The target is a DUF427 domain-containing protein from Actinomycetes: MDALRSHRHVRIELDDVLLAETECPVLLFETGLPTRYYIDRTDIDFSHLKPSPTQTICPYKGITSGYWSVEIGERLHPDLAWTYRHPTISVVEIAGMVAFYNEKLDIYVDQALLSRPSTHFG

The starting binder is a nanobody, numbered sequentially along its chain: QVQLQESGGGSVQPGGSLTLSCAASGYTFSDYNDGWFRQAPGKENEGVAAISSDGSSMTYADSVKGRFTISRDNAKDTVYLRMNSLKPEDTAIYYCASQKGGGTFEPGKLYWGQGTQVTVSS

Folding the sequences together gives this model.
Amino acid sequence: MDALRSHRHVRIELDDVLLAETECPVLLFETGLPTRYYIDRTDIDFSHLKPSPTQTICPYKGITSGYWSVEIGERLHPDLAWTYRHPTISVVEIAGMVAFYNEKLDIYVDQALLSRPSTHFG
Amino acid sequence: QVQLQESGGGSVQPGGSLTLSCAASGYTFSDYNDGWFRQAPGKENEGVAAISSDGSSMTYADSVKGRFTISRDNAKDTVYLRMNSLKPEDTAIYYCASQKGGGTFEPGKLYWGQGTQVTVSS
């Protein structure tokens, strides 16, 4: 599991609505998972994000300190984003940043739309 | 069917020790990450500890670090939580949870046990 600070341009959309856009993501590479793009909160449009009480434990990253659902119009997409305020020391780079669920939304890296990964999450 | 059963709860004085067990059946336990959660009266569910499917990585809540140890025995399909130096604030119902993953814990469905009561009082 490796975290990399990057200067790639990352833009995240759902239903053609911009959720986040950054030029300084942290890329998290995890065995058996798609690359997760962690984005500074200042680069996120929280107007579409609704807090969720969901909590999970990761044996490698720690305990999530927040989840968000995405609301667009009258549609609610549950639990699509998360954060670790106090991640494990091995991934301290992601502390307080927000990641989005690659499997269920559109991620553009350097203007190229990524293929949505196939995982047991969606 | 998928079943998780906790045992080992009980009453103990402050400073005492207990070991919880969670026996799994109805699925391939060695493919799953496991964790312990707890809920005290009037409080939200709190993640306590997690362990990877092969037992090589562990995460703990700050409130239990240095006092609690999570472990697993994949030959017995069992996960353990050894609790030392117990405090009154550790009083809660403790739940075992299991989630299939590729080495990380992601948003999704958890299999839950029934819970076992731990009471720490003088």

All structures and outcomes here are computed rather than measured, and real binding may differ.

Problem: Does the binder hold the target more tightly with N to Y at position 33 and S to A at position 57?

Solution: The prediction is yes, and this variant becomes the parent for further mutations. In CDR1, Y33 rests against target P59, which asparagine only grazed. In CDR2, A57 gives up serine's hydrogen bond to the target's P59 backbone but packs against both P59 and Y60. Both mutations plausibly suit these rings by offering more nonpolar surface.

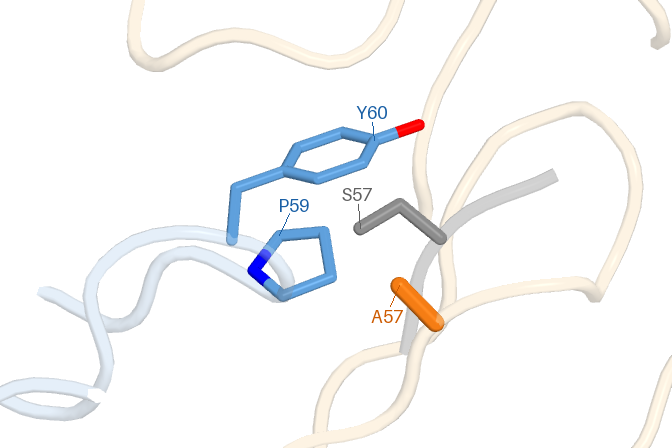
S to A at position 57, with the old side chain gray, the new one orange, and target P59 and Y60 blue. The close-ups each come from a single predicted structure, whose polar contacts are dashed; the discussion ignores those that don't recur across predictions.

Problem: What is the net effect on binding of Y to L at position 33 with T to V at position 104?

Solution: Essentially none is predicted, so the parent stays. L33 keeps the contact with target P59, suggesting that it needs no aromatic ring. In CDR3, V104 meets target K61 and P107 reaches target D79, without an overall benefit.

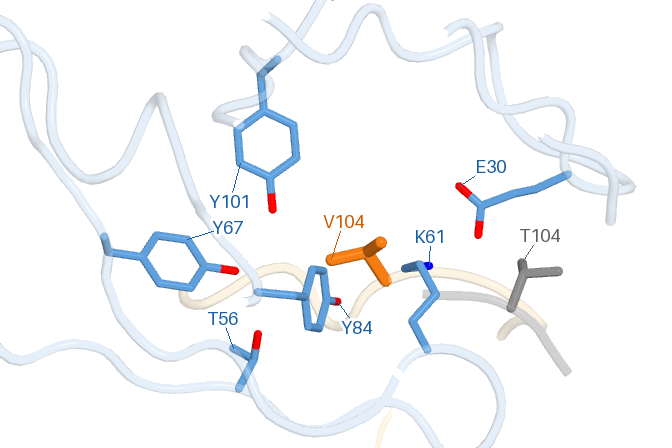
T to V at position 104 near target K61 and Y67, with the old binder overlaid on the new pose.

Problem: Is affinity likely to rise or fall with D to F at position 54 and A to L at position 57?

Solution: It is expected to fall sharply. In the parent, D54 skims target Y60 and A57 sits against target P59 and Y60. Larger side chains may crowd this loop, but the variant cannot be placed reliably enough to tell.

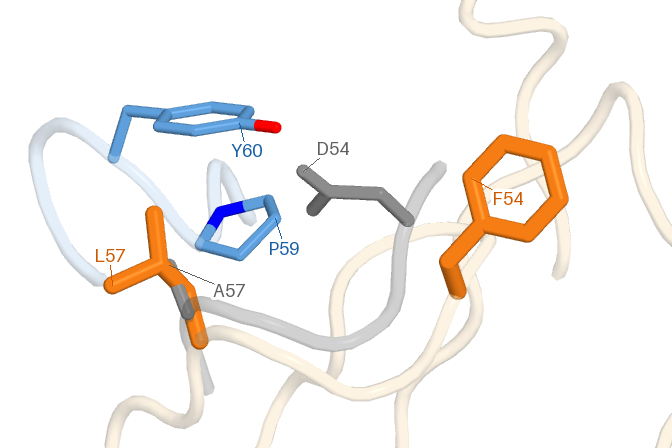
D to F at position 54 and A to L at position 57, beside target P59 and Y60.

Problem: Is binding up, down or flat after Y to Q at position 33 and A to Y at position 57?

Solution: Down, by prediction, with no dependable pose. The mutations remove the ring that lay on target P59 and again add bulk beside target Y60. Either could be responsible.

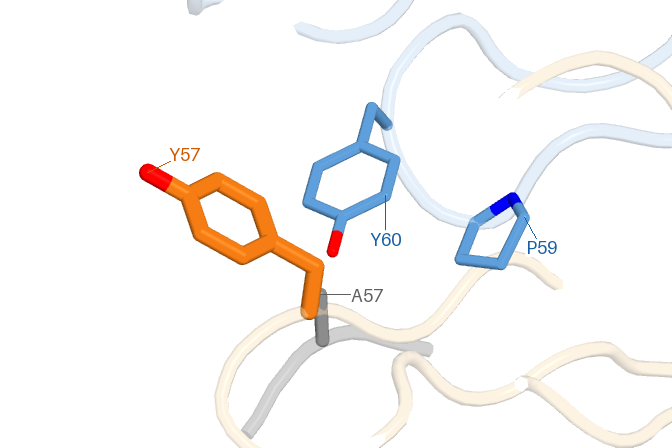
A to Y at position 57, beside target P59 and Y60.

Problem: What is the verdict on D to G at position 34 with P to H at position 107: tighter, looser or the same?

Solution: Tighter, as modelled, and this becomes the parent. G34 lightly touches target I57, whereas aspartate had no steady contact, and H107 lies against target Y101 as proline did. The binder shifts, losing the hydrogen bond from its G47 backbone to target Q55, but bringing Y33 onto target I57 and framework F37 onto target Q55 and I63. Better cover for these isoleucines may explain the gain.

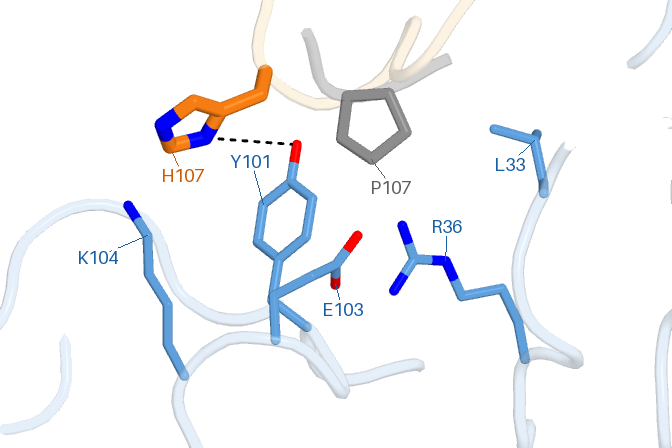
P to H at position 107, near target R36, Y101 and E103.

Problem: Does the grip tighten with G to S at position 103 and G to P at position 108?

Solution: Seemingly not; the predicted grip stays similar, and the parent is kept. Both positions remain marginal, 103 near target L33 and 108 near target T56. Binder H107 gains a hydrogen bond to target Y67 while binder E106 loses one, perhaps an even trade.

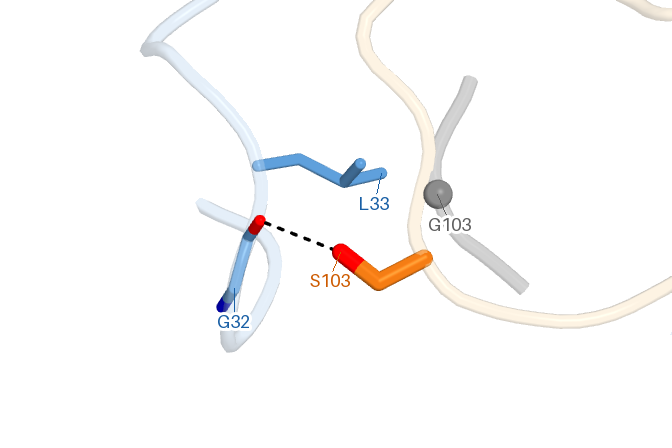
G to S at position 103, beside target G32 and L33.

Problem: What net effect follows from G to T at position 34 and H to G at position 107?

Solution: A net loss in predicted binding. T34 has no steady contact, and G107 trades packing against target Y101 for a backbone hydrogen bond to target Y67. The binder moves, taking Y33 off target I57 and F37 off target I63. Hydrogen bonds gained elsewhere apparently do not compensate.

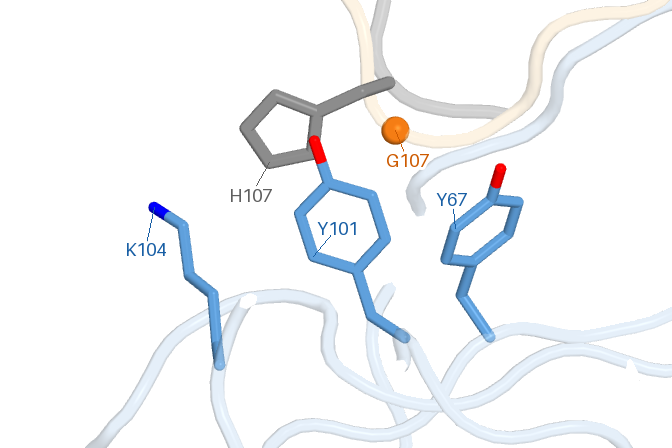
H to G at position 107, near target Y67, Y101 and K104.

Problem: Is the binder likely to gain or lose affinity with A to V at position 57 and E to N at position 106?

Solution: It is predicted to lose affinity. V57 adds contact with target P59, but N106 has no stable partner. Glutamate made a salt bridge with target K61, a backbone hydrogen bond to target Y67 and contact with target W82. Losing these to a shorter, neutral residue is a plausible cause.

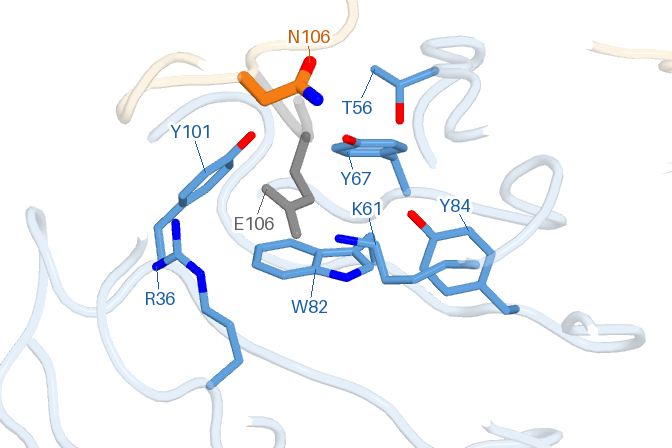
E to N at position 106, near target K61, Y67 and W82.

Problem: Up, down or flat: where does binding go after S to H at position 52 and Q to K at position 99?

Solution: Far down, in the prediction. H52 keeps serine's packing against target P59 and Y60 and adds a hydrogen bond to Y60. However, K99 only brushes target T56 and I57, where glutamine packed and hydrogen-bonded to the I57 backbone. Lysine may be a poor substitute for an amide, which can both donate and accept such bonds.

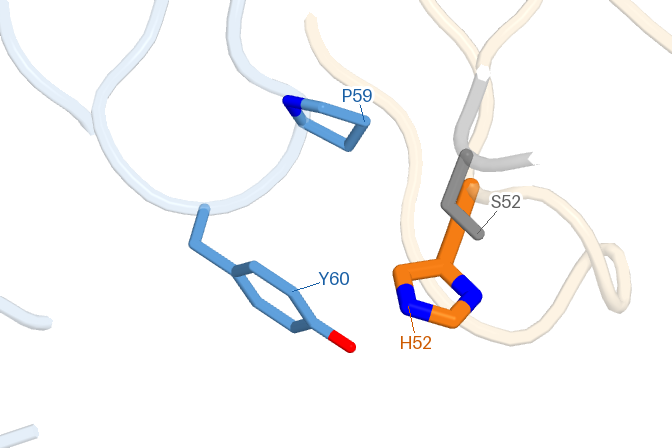
S to H at position 52, beside target P59 and Y60.

Problem: Is binding tighter, looser or the same with Y to I at position 33 and A to K at position 50?

Solution: Much looser, as computed, and no trustworthy pose emerges. The parent's Y33 and A50 both lie against target I57. A long, charged lysine probably fits that nonpolar spot badly, though the lost ring may matter too.

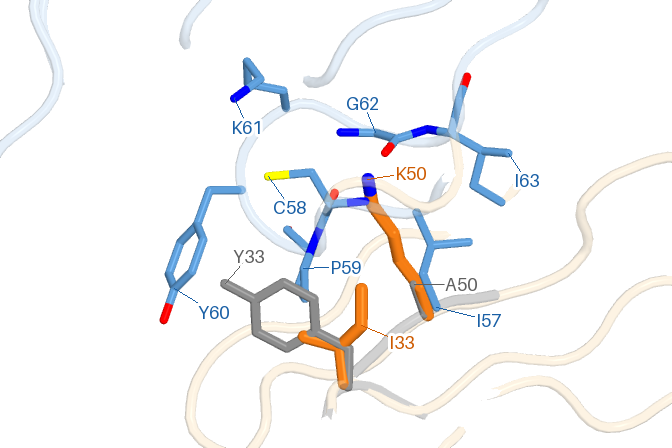
Y to I at position 33 and A to K at position 50, overlaid on the parent's pose beside target I57 through I63.

Problem: Does a variant with Y to F at position 33 and I to L at position 51 hold on more tightly?

Solution: Seemingly not; its modelled grip loosens. F33 keeps target P59 but loses target I57, while position 51 stays peripheral. The pose shifts, and binder Q99 loses its hydrogen bond to the target backbone. Even conservative mutations can reseat a binder, although this trial cannot single out the missing hydroxyl.

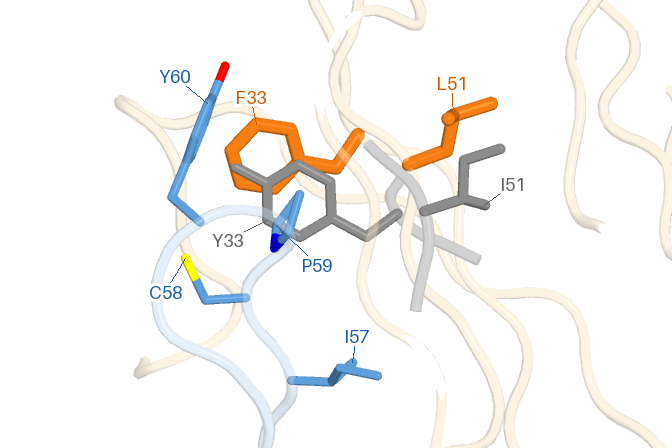
Y to F at position 33 and I to L at position 51, beside target I57 through Y60.

Problem: What is the net result of G to W at position 34 and F to R at position 105?

Solution: Predicted binding is about level, so the parent stands. W34 finds no steady partner, and R105 only grazes target C58, where phenylalanine packed. The binder shifts, losing its F37 contacts with target Q55 and I63, while its A50 gains target P59 and its T59 gains target I57. These changes may offset each other.

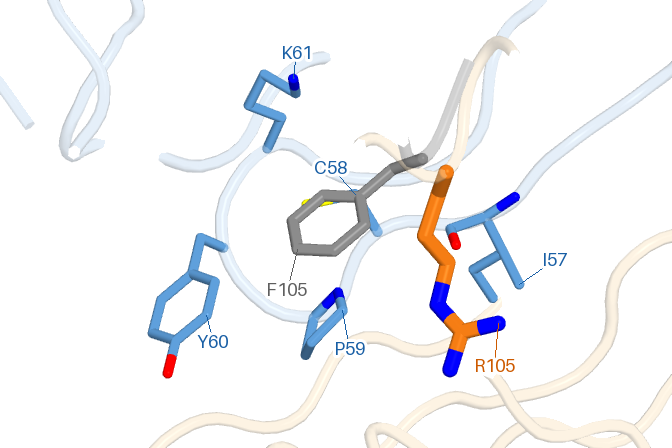
F to R at position 105, near target I57 through K61.

Problem: Should affinity improve or decline with T to I at position 104 and E to M at position 106?

Solution: A steep decline is predicted. Position 104 stays at the fringe. M106 retains the backbone hydrogen bond to target Y67 and packs against target W82 and Y101, but cannot form the salt bridge with target K61. This suggests that charge matters more here than extra nonpolar contact.

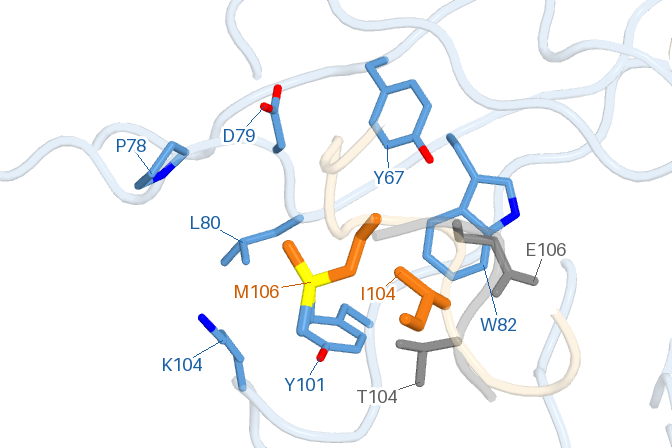
T to I at position 104 and E to M at position 106, near target Y67, W82 and Y101.

Problem: Does binding go up, go down or stay flat after S to L at position 52 and T to L at position 59?

Solution: It is computed to go far down. The parent's small, polar S52 and T59 both touch target P59. Two leucines may be too bulky there, but the variant's pose is too uncertain to show it.

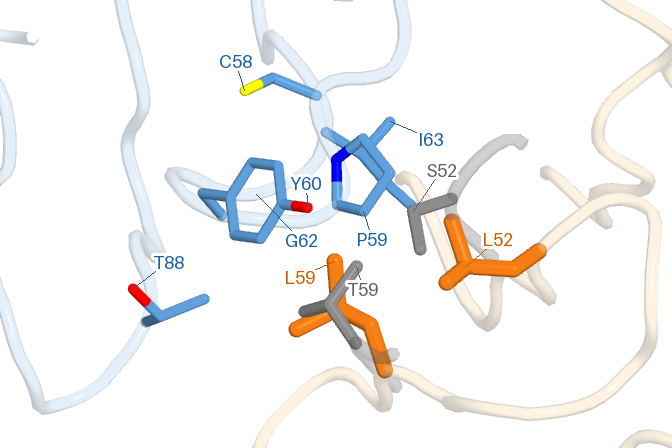
S to L at position 52 and T to L at position 59, near target P59, Y60 and G62.

Problem: What is the verdict on binding after S to E at position 52 and F to V at position 105?

Solution: Looser, by prediction. E52 keeps serine's contacts and adds a hydrogen bond to target Y60, but V105 loses target C58. Neighbouring binder E106 also lets go of target Y67 and W82, so a disturbed CDR3 may be the cost.

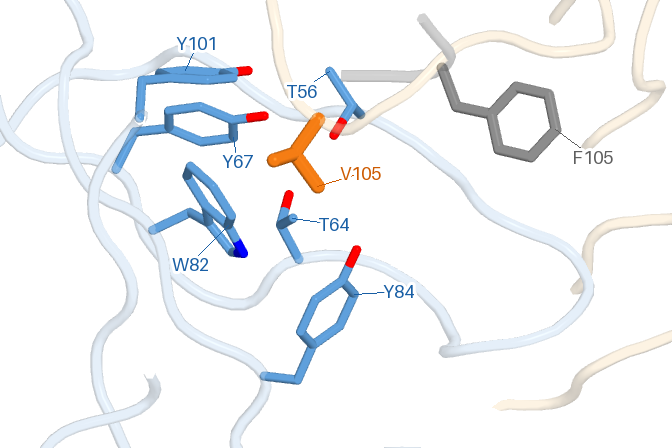
F to V at position 105 near target T56, Y67 and W82, with the old binder overlaid on the new pose.

Problem: Is the hold any firmer with Y to G at position 33 and E to H at position 106?

Solution: Seemingly not; the predicted hold weakens. Lacking a side chain, G33 loses target I57 and P59. In a shifted pose, H106 meets target F121 instead of K61, Y67 and W82. Either loss could account for the decline.

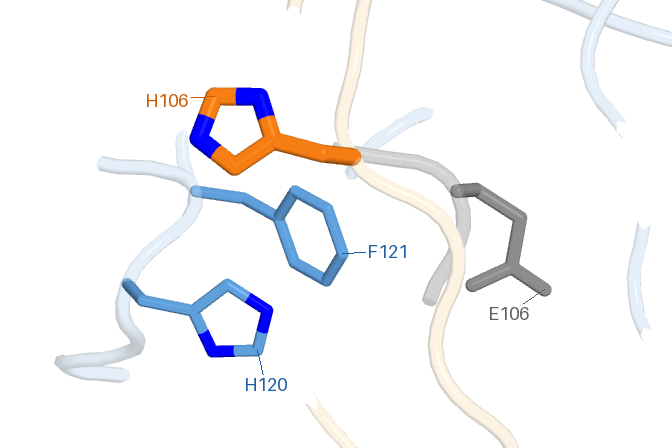
E to H at position 106 near target H120 and F121, with the old binder overlaid on the new pose.

Problem: On balance, what do T to M at position 59 and H to I at position 107 do to binding?

Solution: They bring a predicted net loss. M59 keeps target G62 and exchanges target P59 for I57, while I107 leaves target Y101. The binder also moves, parting its Y33 from target I57 and its F37 from target I63, which may contribute.

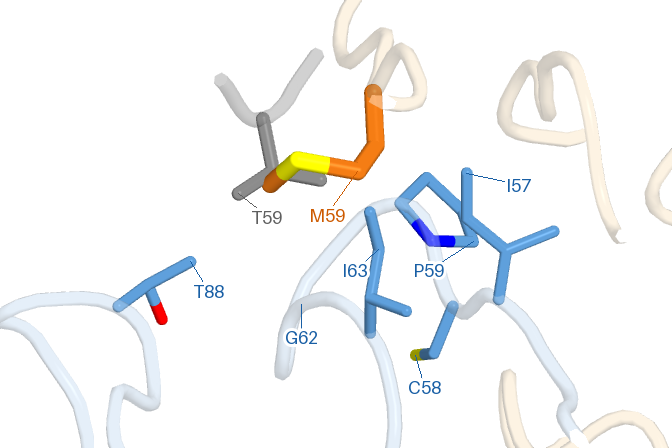
T to M at position 59, near target I57, P59 and G62.

Problem: Is affinity likely to be gained or lost with T to Y at position 59 and F to S at position 105?

Solution: A large gain is predicted, and both mutations are kept. Y59 leaves target P59, retains G62, reaches I63 and T88, and hydrogen-bonds to the target's H86 backbone. A long ring with a polar tip seems to offer what leucine and methionine cannot. S105 touches target C58 more lightly than phenylalanine did, but may let the binder settle, as its Y33 gains target Y60 and its E106 gains target Y84. The credit belongs to the pair.

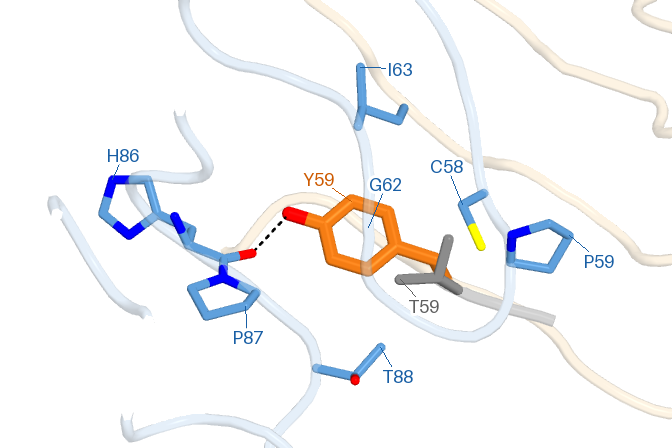
T to Y at position 59, near target G62, I63, H86 and T88.

This last variant is the best overall, predicted to bind far better than the start: QVQLQESGGGSVQPGGSLTLSCAASGYTFSDYYGGWFRQAPGKENEGVAAISSDGSAMYYADSVKGRFTISRDNAKDTVYLRMNSLKPEDTAIYYCASQKGGGTSEHGKLYWGQGTQVTVSS

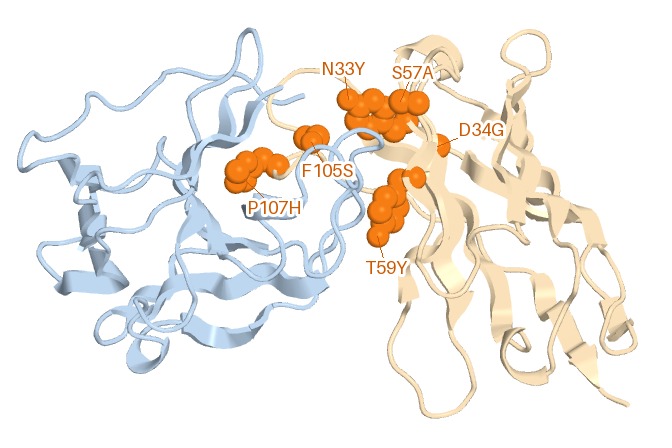
The final complex, with the target pale blue, the binder pale orange and side chains that differ from the start as orange spheres.

The predictions favor a binder that wraps the target's loop from Q55 to I63. Aromatic Y33 and F37 cover its nonpolar side chains, small A50, S52 and A57 fit close against it, Q99 bonds to its backbone, and Y59 extends to target H86 and T88. In CDR3, they favor an acidic E106 paired with target K61, despite the like charge of target E30 nearby, and an H107 ring against target W82, Y101 and F121. Binder G34 and S105 accompany gains but make little contact.

The predictions argue against enlarging binder positions 50, 52 and 57, putting leucine or methionine at 59, or replacing Q99, E106 or H107. Because every trial pairs two mutations, each of these single-position preferences remains an inference.